# Side-chain preferences at an antibody interface with a Bacillota PAS domain-containing protein

The target, a PAS domain-containing protein from Bacillota, has the sequence: MSDTEYFDFFKGIVDSEEGPIVICNLDYRIVYANPAANTYYSTVSPLEGKLLESLMDEEMMSKVVMSVEWFKEDKKNNKVYALHDSKHNVDMYILAIRKHNEKLIGFYGRREDRNPDRGRQFDLD

The starting binder is an antibody Fv with the sequence: VH: QVQLQESGPGLVKPSETLSLTCTVSGFSVSDASWHWVRQAPGKGLEWLGVITKDGDTDYNTPFTSRLTISVDTSKNQFSLKLSSVTAADTAVYYCARGTILYIDHWGQGTLVTVSS VL: EIVLTQSPDFQSVTPKEKVTITCRASQSVYLLLHWYQQKPDQSPKLLIKHASELISGIPSRFSGSGSGTDFTLTINSLEAEDAATYYCQQRYKGRMTFGQGTKLEIK

Residues are numbered sequentially along each chain rather than by an antibody convention, and HC and LC mark the binder's heavy and light chains. All structures and outcomes are computed rather than measured, with each mutation's effect deduced from a model of the complex.

The site is largely helical and rich in glutamate, with a hydrophobic patch formed by target Met61, Val65 and Met66. LC Tyr30 and Leu32 cover this patch, while the backbone of LC Leu31 hydrogen-bonds to target Ser62 and framework residues LC Ser67 and Gly68 bond to target Glu58. The heavy-chain loops gather around target Glu69, Glu73 and Asp74. Each variant is built on and compared with the template, meaning the best design up to that point.

## CDR-H1 and the light-chain face

HC S33V, in CDR-H1, is predicted to improve binding. Serine hydrogen-bonds to target Glu73, whereas valine packs against it. Because Glu73 also bonds to the backbone of HC Ile100, a nonpolar neighbour may be worth more than another polar partner. HC Val33 enters the template.

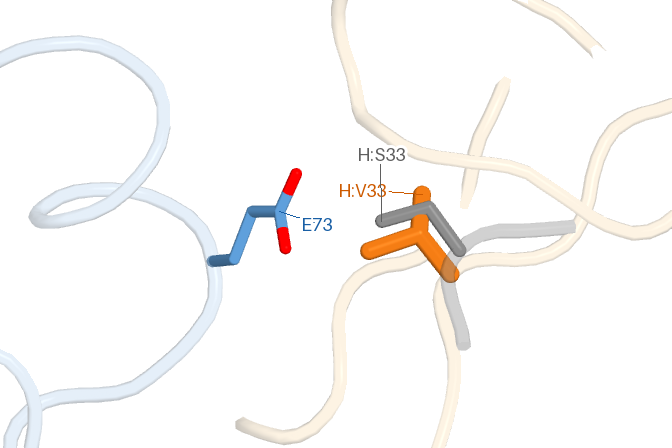
HC S33V beside target Glu73, with the old side chain in gray, the new one in orange and the target in blue. These views use one predicted model apiece and draw its polar contacts as dashes; the text goes by what most predictions agree on, which may be fewer bonds.

LC L32M, in CDR-L1, is predicted to impair binding severely. Leucine rests against target Ser62, Val65 and Met66. Methionine keeps Val65 and Met66 but loses Ser62, and LC Tyr30 loses its own contact with Val65. The longer, unbranched chain apparently fits less well despite being hydrophobic, and leucine stays.

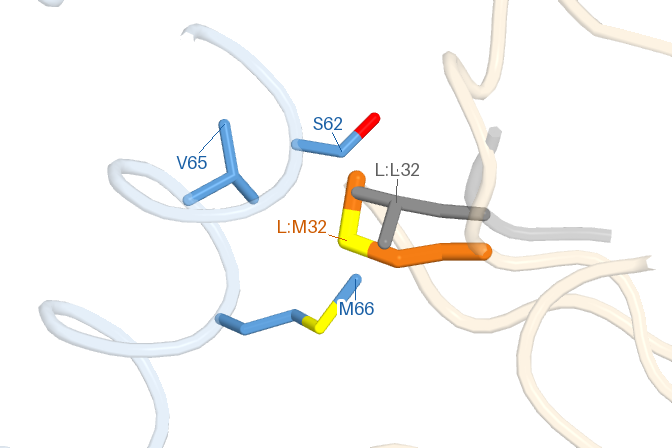
LC L32M with target Ser62, Val65 and Met66.

In CDR-L3, LC Y92L is predicted to improve binding. In the template the tyrosine lies against target Tyr28 and Val65. Leucine retains only Val65, and LC Leu31 stops packing against target Ser62. These losses do not explain the gain, although a smaller side chain may be easier to accommodate. The mutation is carried forward.

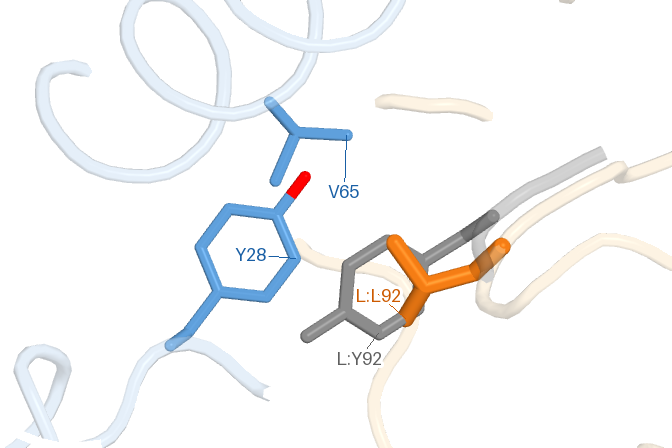
LC Y92L with target Tyr28 and Val65.

## The margins of CDR-L1 and CDR-H3

LC S28N is predicted to leave binding essentially unchanged. This CDR-L1 serine only grazes target Glu58, and asparagine merely brushes Glu53 and Glu58. Neither small polar residue forms a firm interaction, so the exchange probably matters little. The template keeps serine.

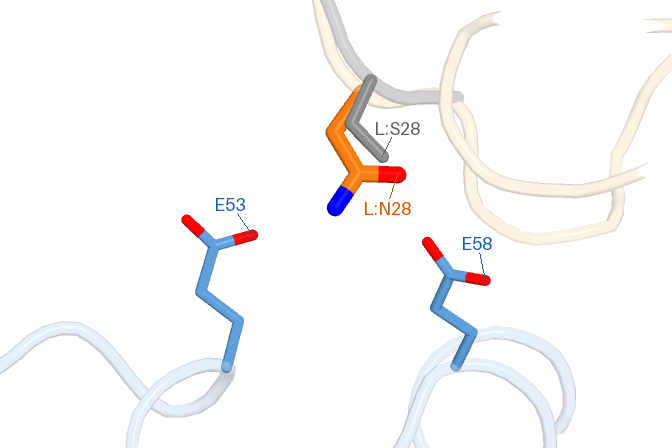
LC S28N with target Glu53 and Glu58.

At the same position, LC S28Y is predicted to impair binding. Tyrosine finds no lasting contact with the target. Although LC Leu31 regains its packing against target Ser62, target Glu58 loses both its contact with LC Tyr30 and its hydrogen bond to the LC Gly68 backbone. The bulky ring may displace its neighbours, and it is not adopted.

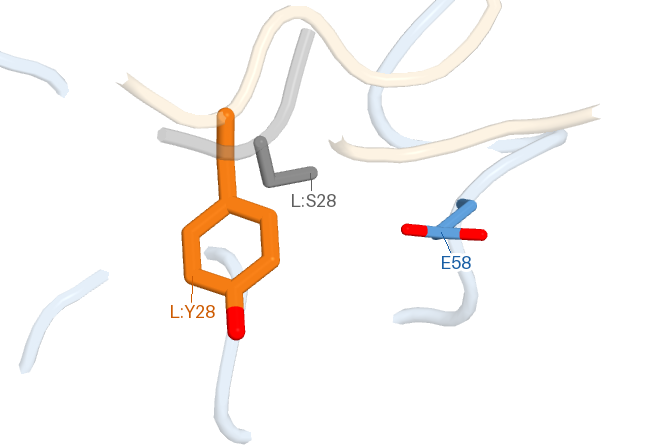
LC S28Y with target Glu58.

For HC T99S, in CDR-H3, predicted binding is about the same. Threonine and serine both make only glancing contact with target Glu73, which suggests that the methyl group contributes little. Elsewhere, LC Leu31 gains packing against target Ser62 while LC Tyr30 loses packing against target Glu53. Threonine remains in the template.

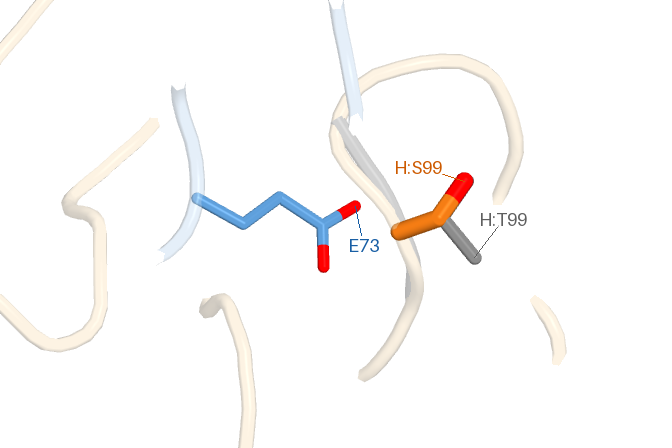
HC T99S with target Glu73.

## CDR-L1 and CDR-L3 along the helical surface

LC L32V is predicted to impair binding. Valine still meets target Ser62 and Met66, but no longer Val65. LC Leu31 exchanges packing against target Glu59 for Ser62, and LC Tyr30 stops packing against target Glu53 and Glu58. Shortening this side chain seems to alter how the surrounding loop sits, and leucine is retained.

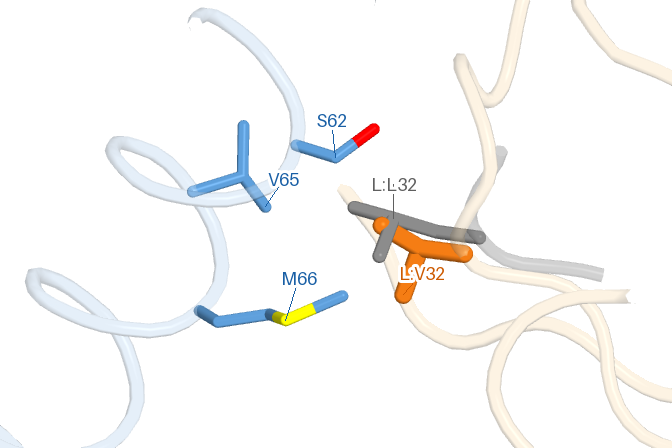
LC L32V with target Ser62, Val65 and Met66.

A polar residue here, LC L32N, is predicted to impair binding greatly. Asparagine gives up all of leucine's packing for a hydrogen bond to target Ser62. LC Leu31 now packs against that serine but loses its backbone bond to it. The amide thus appears to replace an existing hydrogen bond while leaving target Val65 and Met66 less well covered. The template is unchanged.

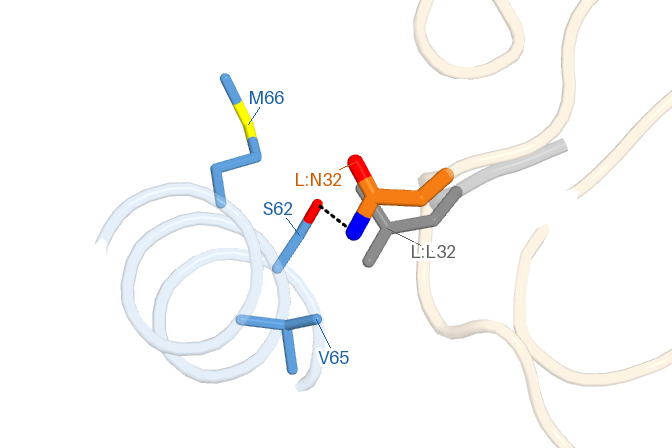
LC L32N with target Ser62, Val65 and Met66.

LC G94N, in CDR-L3, is predicted to improve binding. Glycine has no consistent contact with the target, whereas asparagine hydrogen-bonds to target Lys72, whose ammonium group is a natural donor to an amide oxygen. The new bond plausibly outweighs the accompanying changes: LC Arg91 comes near the like-charged Lys72, and LC Leu92 loses contact with target Val65. LC Asn94 joins the template.

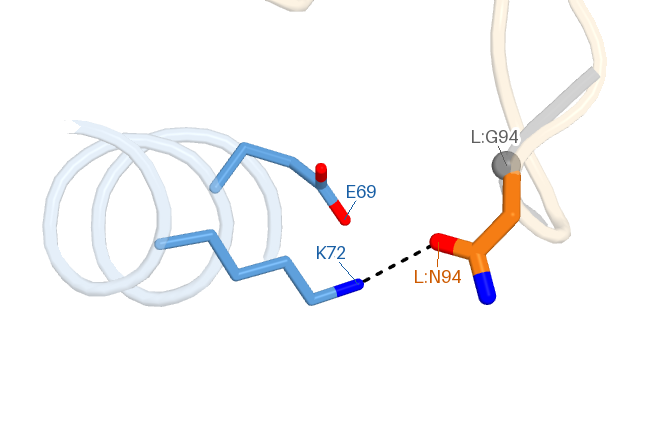
LC G94N with target Glu69 and Lys72.

Repeated on this template, LC L32V is again predicted to impair binding. This time valine contacts target Ser62, Val65 and Met66, just as leucine does, so failure to reach Val65 cannot be the whole explanation. In both valine variants, LC Tyr30 loses packing against target Glu58 and LC Leu31 against target Glu59. This suggests that leucine, which is kept, also helps to position its neighbours.

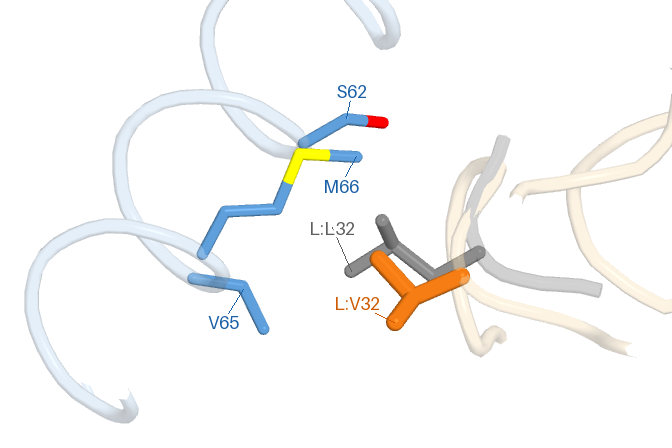
LC L32V in the LC Asn94 background, with target Ser62, Val65 and Met66.

## The heavy-chain loops around Glu73

Restoring the starting residue with HC V33S is predicted to impair binding. The hydrogen bond to target Glu73 returns in place of valine's packing, and HC Lys53 no longer rests against target Asp74. The preference for valine therefore holds after the CDR-L3 mutations, and valine stays.

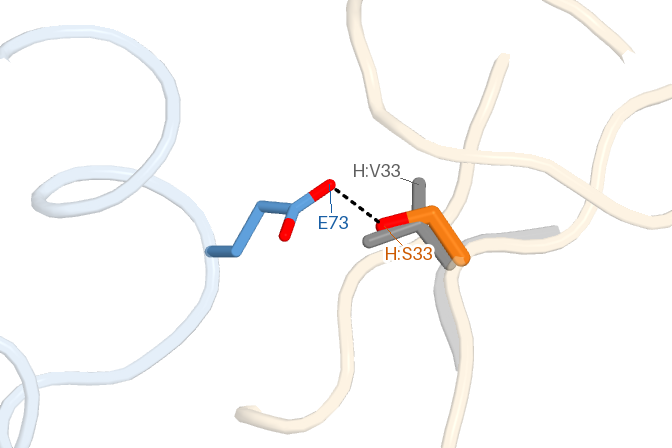
HC V33S with target Glu73.

In CDR-H2, HC T52E is predicted to impair binding sharply. Threonine packs against target Glu73, while glutamate only skims Lys72 and Glu73. HC Asp54 also loses its contact with target Asp74 and its hydrogen bond to the target Lys75 backbone. A likely cause is that a longer, negatively charged side chain pushes the loop away from the acidic Glu73 and Asp74. Threonine is retained.

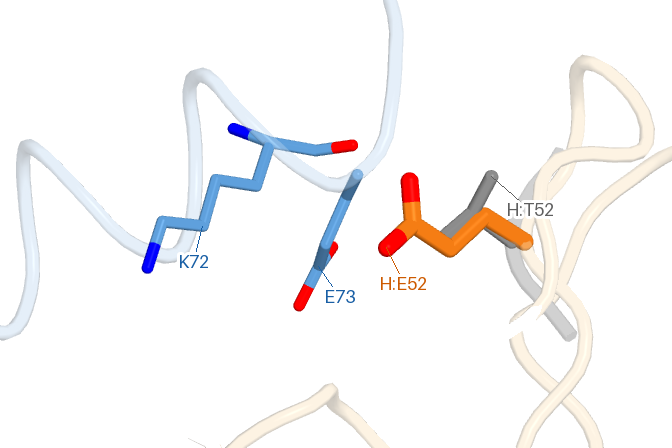
HC T52E with target Lys72 and Glu73.

The variant combining HC D54S with LC L32S is predicted to impair binding severely. In the template, HC Asp54 lies against target Asp74 and Lys75 and bonds to the Lys75 backbone, while LC Leu32 covers the hydrophobic patch. The variant cannot be placed reliably on the target, so its contacts are unknown. The other substitutions at LC position 32 make the loss of leucine a plausible cause, but the two effects cannot be separated. Neither mutation is kept.

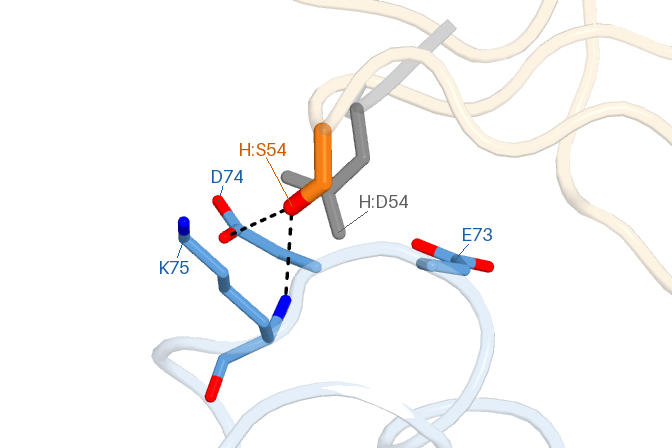
HC D54S with target Glu73, Asp74 and Lys75.

The variant combining HC D54G with HC I100M is predicted to improve binding. Glycine gives up the aspartate's packing and its bond to target Lys75, and only grazes target Glu73, but it also removes a negative charge from beside target Asp74. In CDR-H3, methionine preserves isoleucine's packing against target Glu69, Lys72 and Glu73, along with the backbone bond to Glu73. LC Arg91 is also no longer close to target Lys72. Reduced repulsion, a better fit of the flexible methionine, or both could account for the gain, and neither mutation is tested alone. Both enter the template.

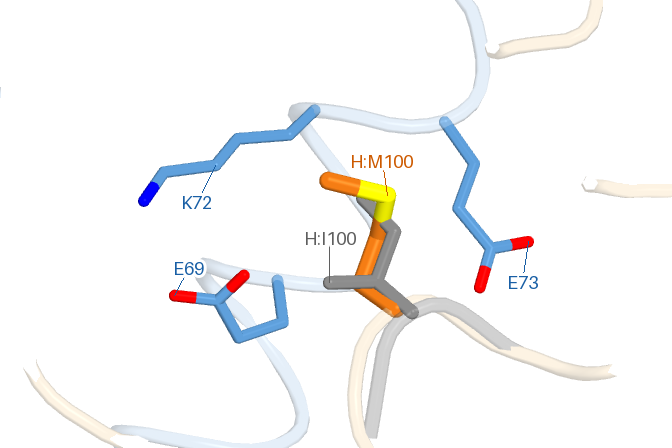
HC I100M with target Glu69, Lys72 and Glu73.

## CDR-L1 beside Glu53

LC Y30K is predicted to impair binding. Tyrosine hydrogen-bonds to target Glu53 and spreads across Glu58, Met61, Ser62 and Val65. Lysine forms a salt bridge with Glu53 but packs only against Met61 and Ser62. Target Glu58 gains a hydrogen bond to LC Ser28 and loses the one to the LC Gly68 backbone. Even on this acidic surface, a complementary charge appears not to make up for the broad aromatic ring, and tyrosine stays.

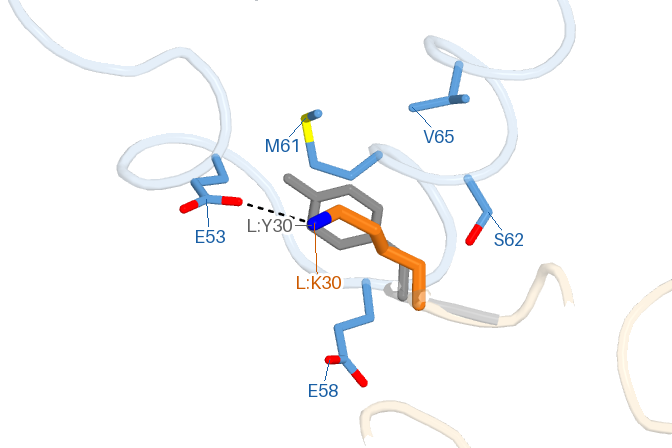
LC Y30K with target Glu53, Glu58, Met61, Ser62 and Val65.

## The interface as a whole

The best design carries HC S33V, D54G and I100M together with LC Y92L and G94N. It is predicted to bind far better than the starting Fv, and its interface is modelled with confidence.

Its sequence is: VH: QVQLQESGPGLVKPSETLSLTCTVSGFSVSDAVWHWVRQAPGKGLEWLGVITKGGDTDYNTPFTSRLTISVDTSKNQFSLKLSSVTAADTAVYYCARGTMLYIDHWGQGTLVTVSS VL: EIVLTQSPDFQSVTPKEKVTITCRASQSVYLLLHWYQQKPDQSPKLLIKHASELISGIPSRFSGSGSGTDFTLTINSLEAEDAATYYCQQRLKNRMTFGQGTKLEIK

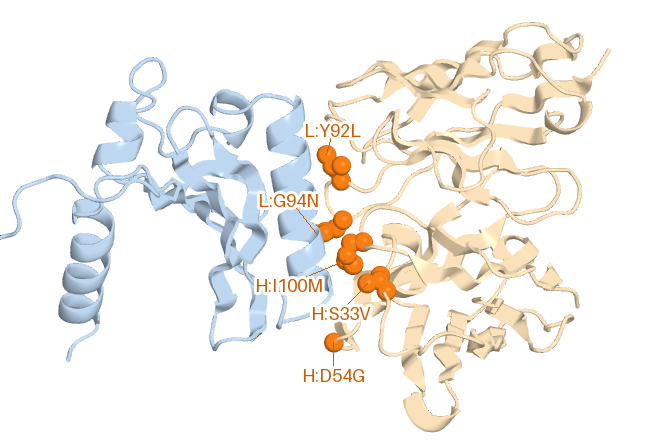
The whole final complex, with the target in pale blue, the binder in pale orange and the side chains that differ from the start as orange spheres.

Over the target's hydrophobic patch, the predictions favor tyrosine at LC position 30 and leucine at LC position 32. Shape seems to matter alongside hydrophobicity at position 32, since longer, shorter and polar replacements all fare worse. LC His50 and HC Leu101 add cover over target Met66, and LC Leu31, Ser67 and Gly68 supply hydrogen bonds, although none of these positions is varied. In CDR-L3, leucine is preferred to tyrosine at position 92, and asparagine at position 94 offers a partner to target Lys72. LC Arg91 forms a salt bridge with target Glu69 in the final model.

Around target Glu73, the predictions favor compact packing residues, HC Val33 and Thr52, with hydrogen bonds coming from the backbones of HC Lys53 and Met100. HC Gly54 and Met100 are supported only as a pair. Small polar exchanges at the peripheral LC position 28 and HC position 99 make little difference. The predictions argue against a bulky ring at LC position 28, an acidic residue at HC position 52, and giving up packing for a hydrogen bond or salt bridge at HC position 33 or LC positions 30 and 32.